# Mutating a nanobody against a ribonuclease P protein

The target was the ribonuclease P protein component from Candidatus Kaiserbacteria.

Target sequence: MTRDVRLKRADVAAFGRPSKRFHGALFSLSVAPLPPVRQWAYACIVSKRVAGKATHRNRIKRRCREAARRSLKEFPPQKPAALVFRAKEAAGEATFADIDADVRALVDKIARTGYNLSQ

Starting nanobody, numbered sequentially along the chain: EVQLVESGGGLVQAGGSLRLSCVASGIDVEDDFMAWYRQPPGNERDWVATILDDDLYYADSVKGRFTVSRDNAKNTLYLQMNSLEPEDTATYYCWDFQSNIWGQGTLVTVSS

A model of the two together, with the target as the first chain:
């Protein structure tokens, strides 16, 4: 069974309510409940303020998505989670190793401490 | 400081159309995560539509009738509402995910 890790319509609707937000050096991570059909889904956002050229933004997005994929396999969330990573300006100058480390730390944090968005 | 100002609401007959605008300051609407919500009279705020990067998402009740778009030069998010129904009557709010700021809302009334 192949996981679809993309955010779907119901997933994005959950973000219009209070959500837990976590901060790393390069990314912020927002987390919302996900229907139990999938264990996780995620998106990575990189604005023009982070990188002016679209090719550069796409490189950062790909690095973030790959880091999230690996980290979520290693540190799966305790409850199904929808995750949105948003690059901070510092991500524009970051190496892939730096991006991977920051994303991994954020994912590990929610897996270890959990989150409670329904209350 | 982030501010969102909605406009374009009003009274319209069922089957009609309206375009709502959300003018943003303090953020760029381009490549952002923003949404439209609505609050029917006496009810909770309901999700309507989201733009996340280049992806568009719509609630089932509005899919095919409502369209979100951006004008980056005017830093404005739009909601084009077609084939309006009385159940679309609500105050419509623009929301920015990053800042968690809401606009003041714009009232849409759809009469039968």
């Amino acid at each position: 069974m192949t996981r679809d890790v993309r955010l779907k319509r119901a997933d994005v609707a959950a973000f219009g309510r209070p959500s837990k937000r976590f901060h790393g050096a390069l990314f912020s991570l927002s987390v919302a409940p996900l229907p139990p059909v999938r264990q996780w889904a995620y998106a990575c956002i990189v604005s023009k303020r982070v990188a002016g050229k679209a090719t550069h933004r796409n490189r950062i997005k790909r690095r973030c998505r790959e880091a999230a994929r690996r980290s979520l396999k290693e540190f799966p969330p305790q409850k199904p989670a929808a995750l949105v990573f948003r690059a901070k300006e510092a991500a524009g100058e970051a190496t892939f190793a730096d991006i991977d480390a920051d994303v991994r730390a954020l994912v590990d944090k929610i897996a270890r401490t959990g989150y409670n968005l329904s209350q | 400081e982030v501010q969102l100002v909605e406009s374009g609401g009003g009274l319209v007959q069922a089957g009609g159309s309206l375009r709502l605008s959300c003018v943003a300051s303090g953020i760029d609407v381009e490549d952002d995560f923003m949404a439209w919500y609505r609050q029917p009279p006496g009810n909770e705020r309901d999700w309507v539509a989201t733009i996340l990067d280049d992806d568009l998402y719509y609630a089932d009740s509005v899919k095919g009738r409502f369209t979100v778009s951006r004008d980056n030069a005017k830093n404005t998010l739009y909601l084009q509402m077609n084939s309006l129904e009385p159940e679309d009557t609500a105050t419509y709010y623009c929301w920015d995910f990053q800042s968690n700021i809401w606009g003041q809302g714009t009232l849409v009334t759809v009469s039968s």

All structures and effects on binding described here were computed rather than measured, and are best read as a prediction model's plausible guesses.

## N to D at position 100

Changing N to D at position 100, in the nanobody's CDR3 loop, left predicted binding about the same. The starting design could not be placed reliably on the target, and in the variant D100 found no consistent partner. The mutation was not kept.

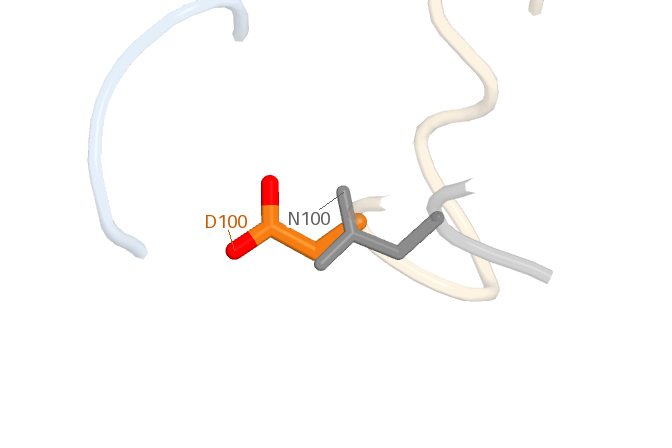
N to D at position 100, with the old side chain gray and the new one orange; target residues, blue in the close-ups, were too distant to draw here. Dashes in these pictures mark polar contacts in a single prediction; the discussion ignores those that don't recur across predictions.

## Q to R at position 98

Mutating Q to R at position 98, also in CDR3, was predicted to diminish binding relative to the start. It added a positive charge, but neither design had a dependable placement, so no contact explained the decline.

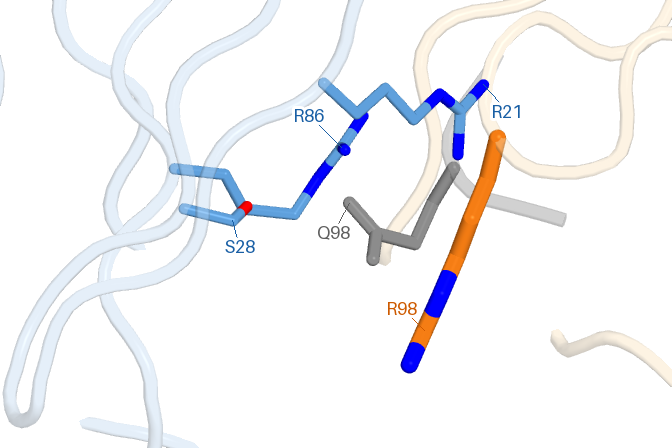
Q to R at position 98, with target R21, S28 and R86.

## D to F at position 31, Y to F at 57, Y to W at 58

A variant combining D to F at position 31 in CDR1 with Y to F at 57 and Y to W at 58 in CDR2 scored level with the start. These more hydrophobic side chains left the complex as uncertain as before, and none was retained.

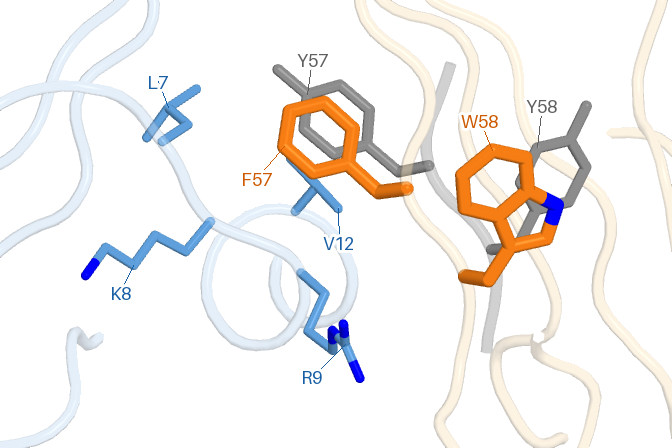
Y to F at position 57 and Y to W at 58, with target L7, K8, R9 and V12.

## Y to R at position 57, F to Y at 97, S to D at 99

Together, Y to R at position 57 in CDR2 and F to Y at 97 and S to D at 99 in CDR3 underperformed the start in silico. There were no trustworthy contacts to compare, and no single mutation could be blamed.

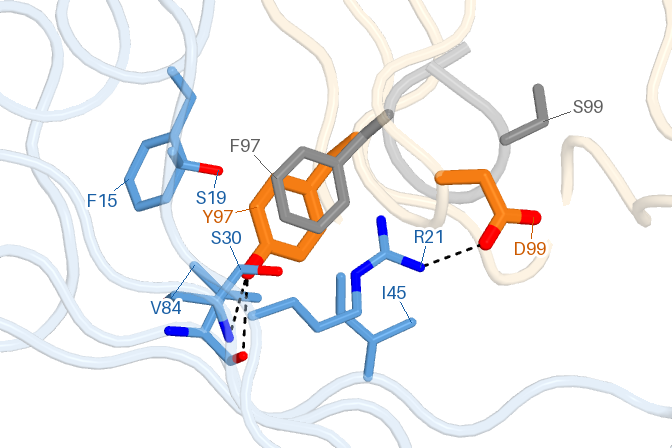
F to Y at position 97 and S to D at 99, with target F15, R21, S30 and V84.

## W to Y at position 95

With W to Y at position 95 in CDR3, the nanobody was predicted to bind worse. The aromatic side chain became smaller, but without a settled complex the cause was unclear. The start remained the best design so far.

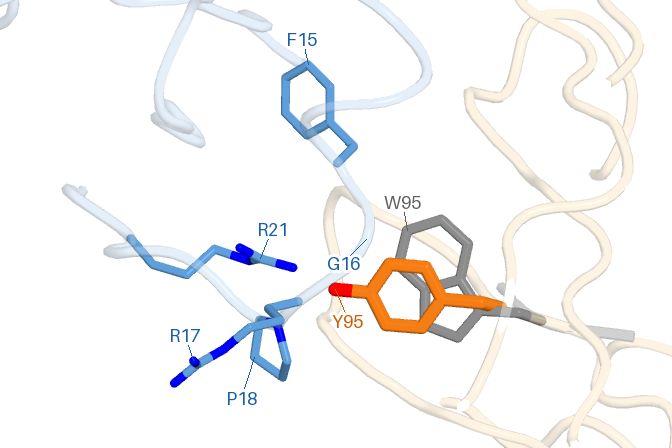
W to Y at position 95, with target F15, G16, R17, P18 and R21.

## F to N at position 97

Changing F to N at position 97 in CDR3 was predicted to boost binding greatly. The previously unplaced nanobody now took up a defined position, with N97 hydrogen bonding to target S30 and R86 and, through its backbone, to target R21. A compact amide that can donate and accept hydrogen bonds probably suited these polar neighbors better than a phenyl ring. This variant became the best design so far.

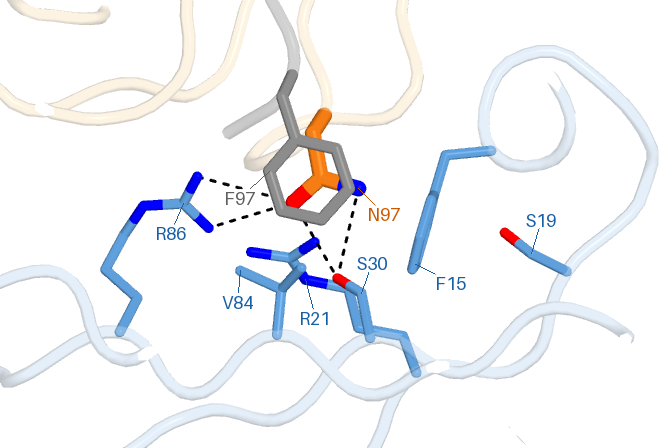
F to N at position 97, with target F15, R21, S30 and R86.

## N to D at position 100, alongside N97

On this new background, N to D at position 100 made no appreciable difference to predicted binding. N100 had lacked a steady partner, and D100 only grazed target R21, while the nanobody's N97 lost its hydrogen bond to target S30. The mutation was set aside.

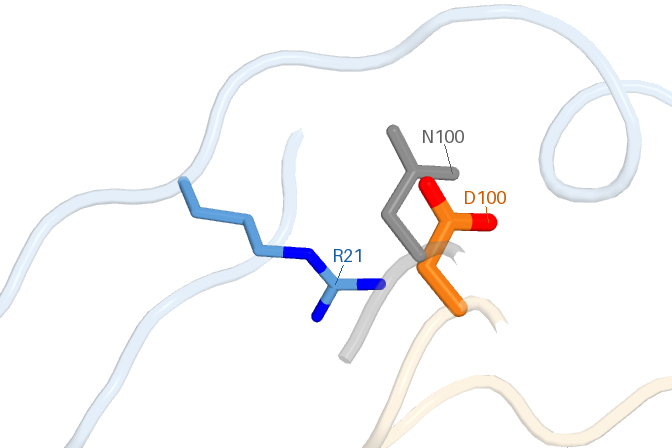
N to D at position 100, with target R21.

## E to Y at position 30, D to E at 31, L to R at 52

The combination of E to Y at position 30 and D to E at 31 in CDR1 with L to R at 52 in CDR2 scored far below the best design so far. The original residues had rested against target K48, S47 and I45, respectively, whereas the variant had no reliable placement. Removing an acid beside a lysine, or putting a charge against an isoleucine, could each have contributed.

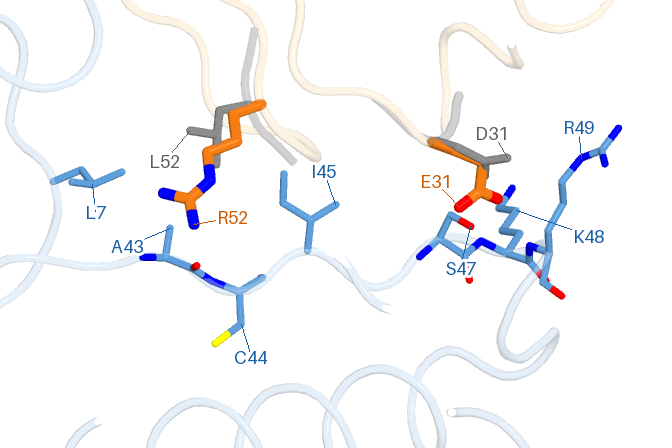
L to R at position 52 and D to E at 31, overlaid on the earlier design's pose, with target I45, S47, K48 and R49.

## D to E at position 53

Mutating D to E at position 53 in CDR2 was roughly neutral in silico. Both acids formed a salt bridge with target K61. The longer glutamate also reached target I45 and hydrogen bonded to the backbone of target V46, yet these additions brought no clear benefit, so D53 stayed.

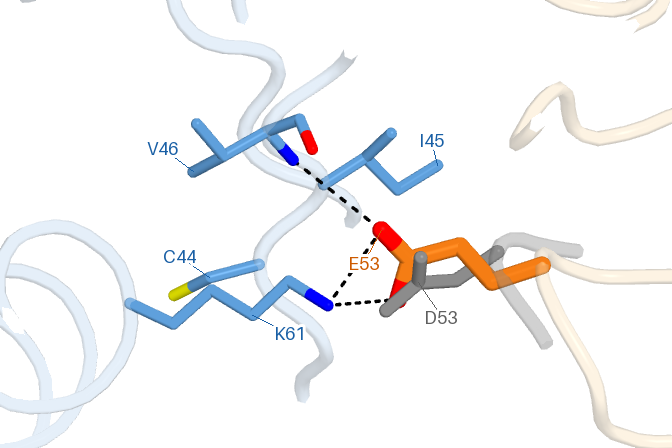
D to E at position 53, with target C44, I45, V46 and K61.

## F to L at position 33

F to L at position 33 in CDR1 was predicted to impair binding severely. F33 had lain against target F15 and V84, and with leucine the complex became uncertain. The shorter, branched side chain may have fitted this hydrophobic patch poorly.

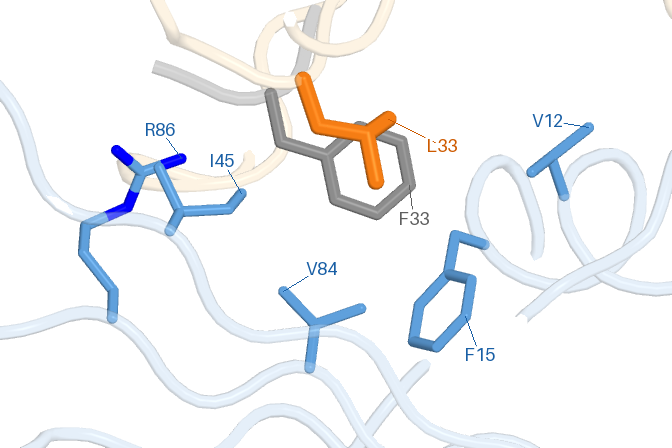
F to L at position 33, with target V12, F15, I45 and V84.

## N to Y at position 97

The variant with N to Y at position 97 underperformed by a wide margin in silico. N97 had hydrogen bonded to target R21, S30 and R86, but the tyrosine variant could not be placed with confidence. A hydroxyl on a bulky ring was apparently no substitute for the small amide.

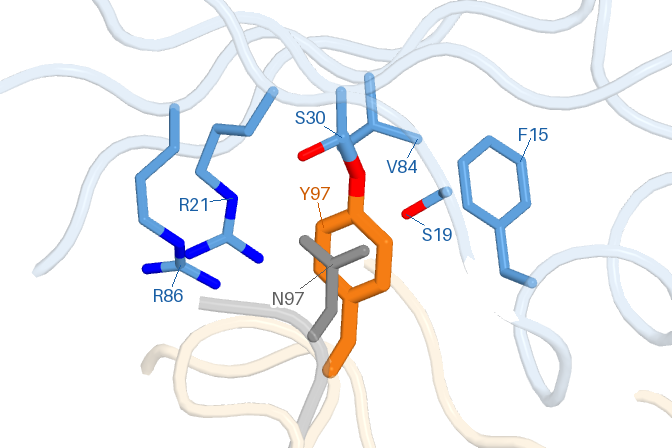
N to Y at position 97, with target F15, R21, S30 and R86.

## Y to I at position 57

With Y to I at position 57 in CDR2, the nanobody was predicted to bind far worse. Y57 had spanned target K8, R9 and V12, whereas isoleucine reached only R9, suggesting that the ring's breadth mattered. Elsewhere, nanobody N97 lost its hydrogen bond to target S30. New contacts from nanobody D31 to the target K48 backbone and from nanobody F33 to target V12 did not compensate.

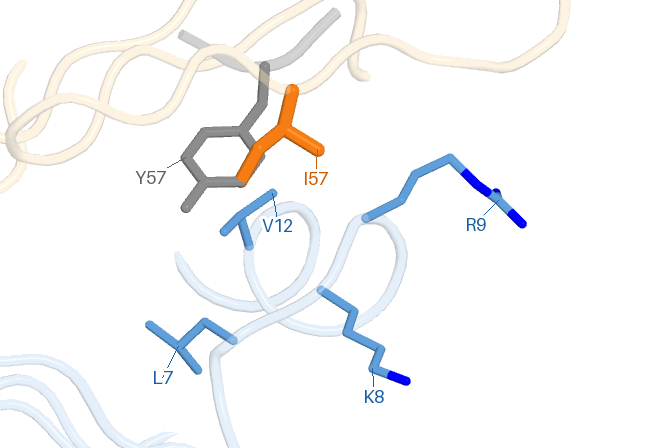
Y to I at position 57, with target L7, K8, R9 and V12.

## W to V at position 95, N to Q at 97, Q to D at 98

Changing W to V at position 95, N to Q at 97 and Q to D at 98 was predicted to diminish binding sharply. In CDR3, W95 had covered target F15 and G16, N97 had supplied hydrogen bonds, and Q98 had leaned on target R86. The variant lacked a defined binding position, and the effects of its mutations could not be separated.

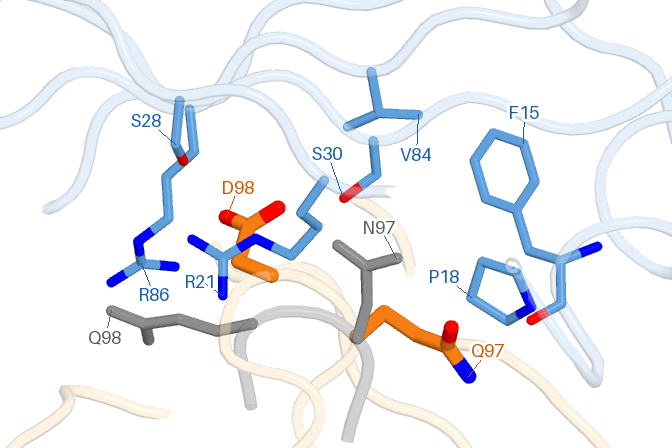
Q to D at position 98 and N to Q at 97, with target R21, S28, S30 and R86.

## F to M at position 33, Q to D at 98, N to D at 100

A variant carrying F to M at position 33 in CDR1, with Q to D at 98 and N to D at 100 in CDR3, outperformed the best design so far in silico. M33 kept the contact with target F15 and touched V12 in place of V84. Where Q98 had simply rested against target R86, D98 added a salt bridge to it and a hydrogen bond to target S28. Position 100, previously unengaged, now formed a salt bridge with target R21.

Nanobody E30 also shifted from target K48 to S47, gaining a salt bridge with target R49 and a backbone hydrogen bond to target R86, while nanobody N97 lost its bond to R86.

Pairing acids with arginines plausibly helped, and flexible, unbranched methionine may have fitted where leucine had not. No mutation could take sole credit, however, and D100 alone had been neutral. All three were carried forward.

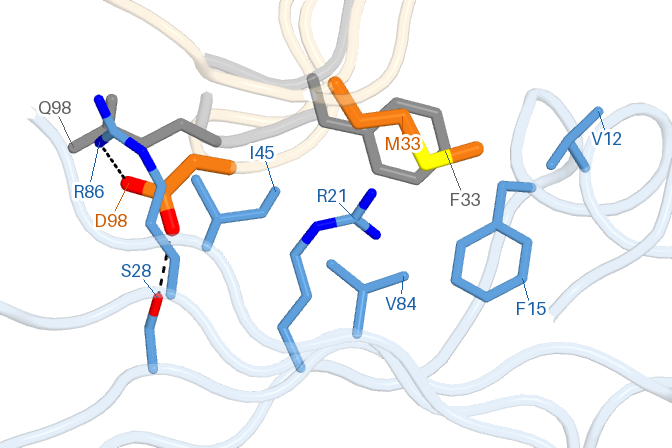
F to M at position 33 and Q to D at 98, with target V12, F15, S28 and R86.

## D to S at position 32, Y to N at 57, N to F at 97

Combining D to S at position 32, Y to N at 57 and N to F at 97, one in each CDR, was predicted to impair binding greatly. D32 had formed a salt bridge with target R86, Y57 had covered target K8, R9 and V12, and N97 had hydrogen bonded to target R21 and S30. No reliable complex remained, and losing the charge, the ring or the amide could have been responsible.

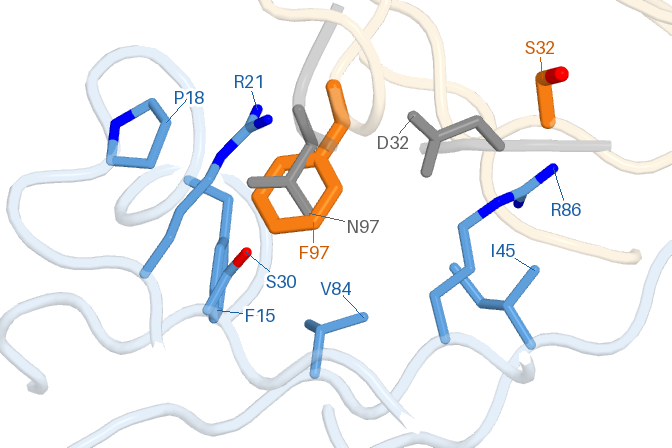
N to F at position 97 and D to S at 32, with target F15, R21, S30 and R86.

## L to N at position 52

L to N at position 52 in CDR2 scored far below the best design so far. Leucine had sat against target I45, and with asparagine the nanobody's placement became uncertain. Because the two side chains are similar in size, the result suggested a need for nonpolar character here.

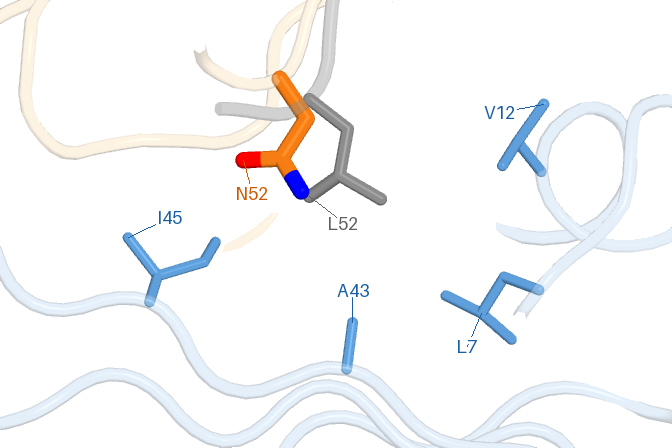
L to N at position 52, overlaid on the earlier design's pose, with target L7, V12, A43 and I45.

## N to F at position 97

After N to F at position 97, a return to the starting residue, the nanobody was predicted to bind much worse. The ring contacted target F15, S30, I45 and V84, and the backbone bond to target R21 survived, but the side-chain hydrogen bonds to R21 and S30 vanished. In CDR1, D28 lost its salt bridge with target R49, and E30 left target S47 while gaining a salt bridge with K48. The added nonpolar contact apparently could not replace the lost polar interactions.

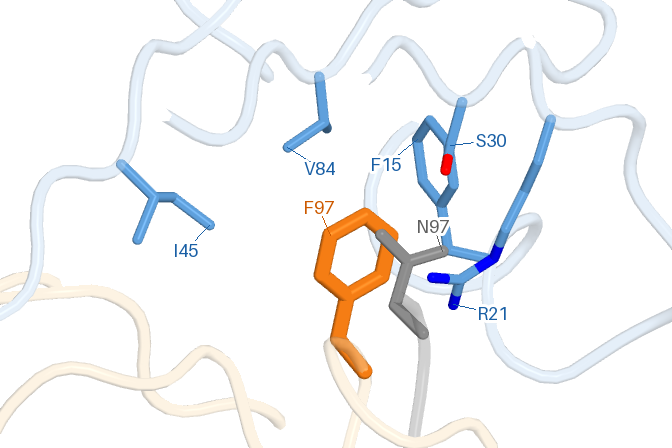
N to F at position 97, with target F15, R21, S30, I45 and V84.

## D to E at position 28, D to R at 53, Y to R at 57

D to E at position 28 in CDR1, with D to R at 53 and Y to R at 57 in CDR2, underperformed heavily in silico. D28 and D53 had formed salt bridges with target R49 and K61, respectively, and Y57 had lain along target K8, R9 and V12. The variant found no dependable position. Repulsion between the new arginines and these basic residues was a plausible cause, though no mutation was tested alone.

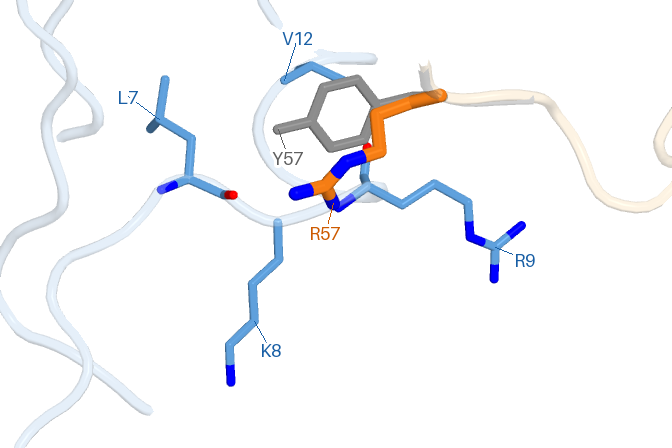
Y to R at position 57, overlaid on the earlier design's pose, with target L7, K8, R9 and V12.

## D to N at position 55

Mutating D to N at position 55 in CDR2 was predicted to improve binding. Neither residue touched the target consistently, so direct contacts did not explain the gain. Elsewhere, nanobody M33 gained contact with target V84, and nanobody L52 with target L7 and A43. Removing the charge may have let the loop settle differently, and the mutation was kept.

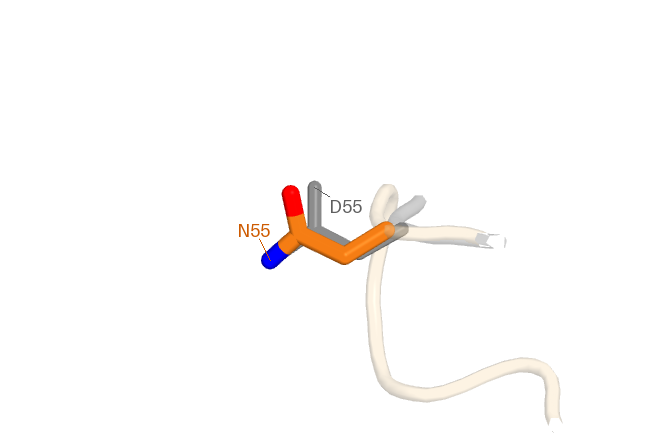
D to N at position 55, with no target residue near enough to draw.

## The resulting design

That variant was the best overall and was predicted to bind far better than the start, in a confidently modelled complex. It carried F to M at position 33, D to N at 55, F to N at 97, Q to D at 98 and N to D at 100.

Final sequence: EVQLVESGGGLVQAGGSLRLSCVASGIDVEDDMMAWYRQPPGNERDWVATILDDNLYYADSVKGRFTVSRDNAKNTLYLQMNSLEPEDTATYYCWDNDSDIWGQGTLVTVSS

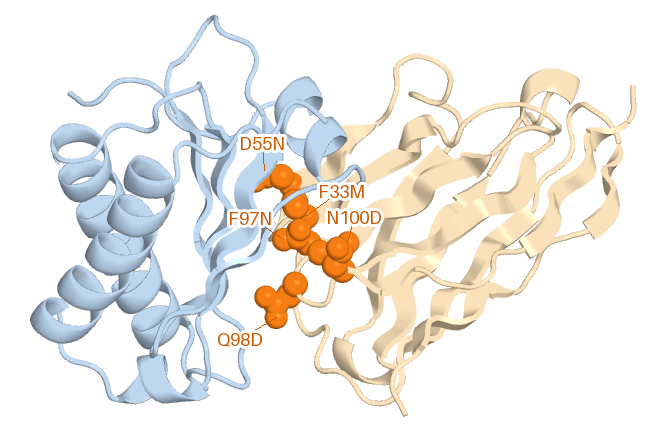
The whole final complex, with the target pale blue, the nanobody pale orange and the side chains that differ from the start as orange spheres.

## What the predictions favored

The clearest preference was for a small, hydrogen-bonding asparagine at nanobody position 97, facing target R21 and S30.

The favored design also matched the target's basic residues with acids. Nanobody D28 paired with target R49 and R86, D32 and D98 with R86, D100 with R21, D53 with K61, and framework D60 with R9. Glutamate served about equally at 53. More negative charge was not always better, since neutral asparagine was preferred at 55, which had no steady partner.

Nonpolar contacts appeared to need particular shapes. The predictions favored leucine at 52 against target L7, A43 and I45, a broad tyrosine at 57 along target K8, R9 and V12, and methionine or phenylalanine at 33 against target F15 and V84. Nanobody W95 covered target F15 and G16. Nanobody Y37, W47, T50 and W102 also met the target between R9 and G16, but were never varied.

The predictions argued against phenylalanine or tyrosine at 97, a polar residue at 52, leucine at 33, smaller side chains at 57 or 95 and, more tentatively, new arginines facing this positively charged surface.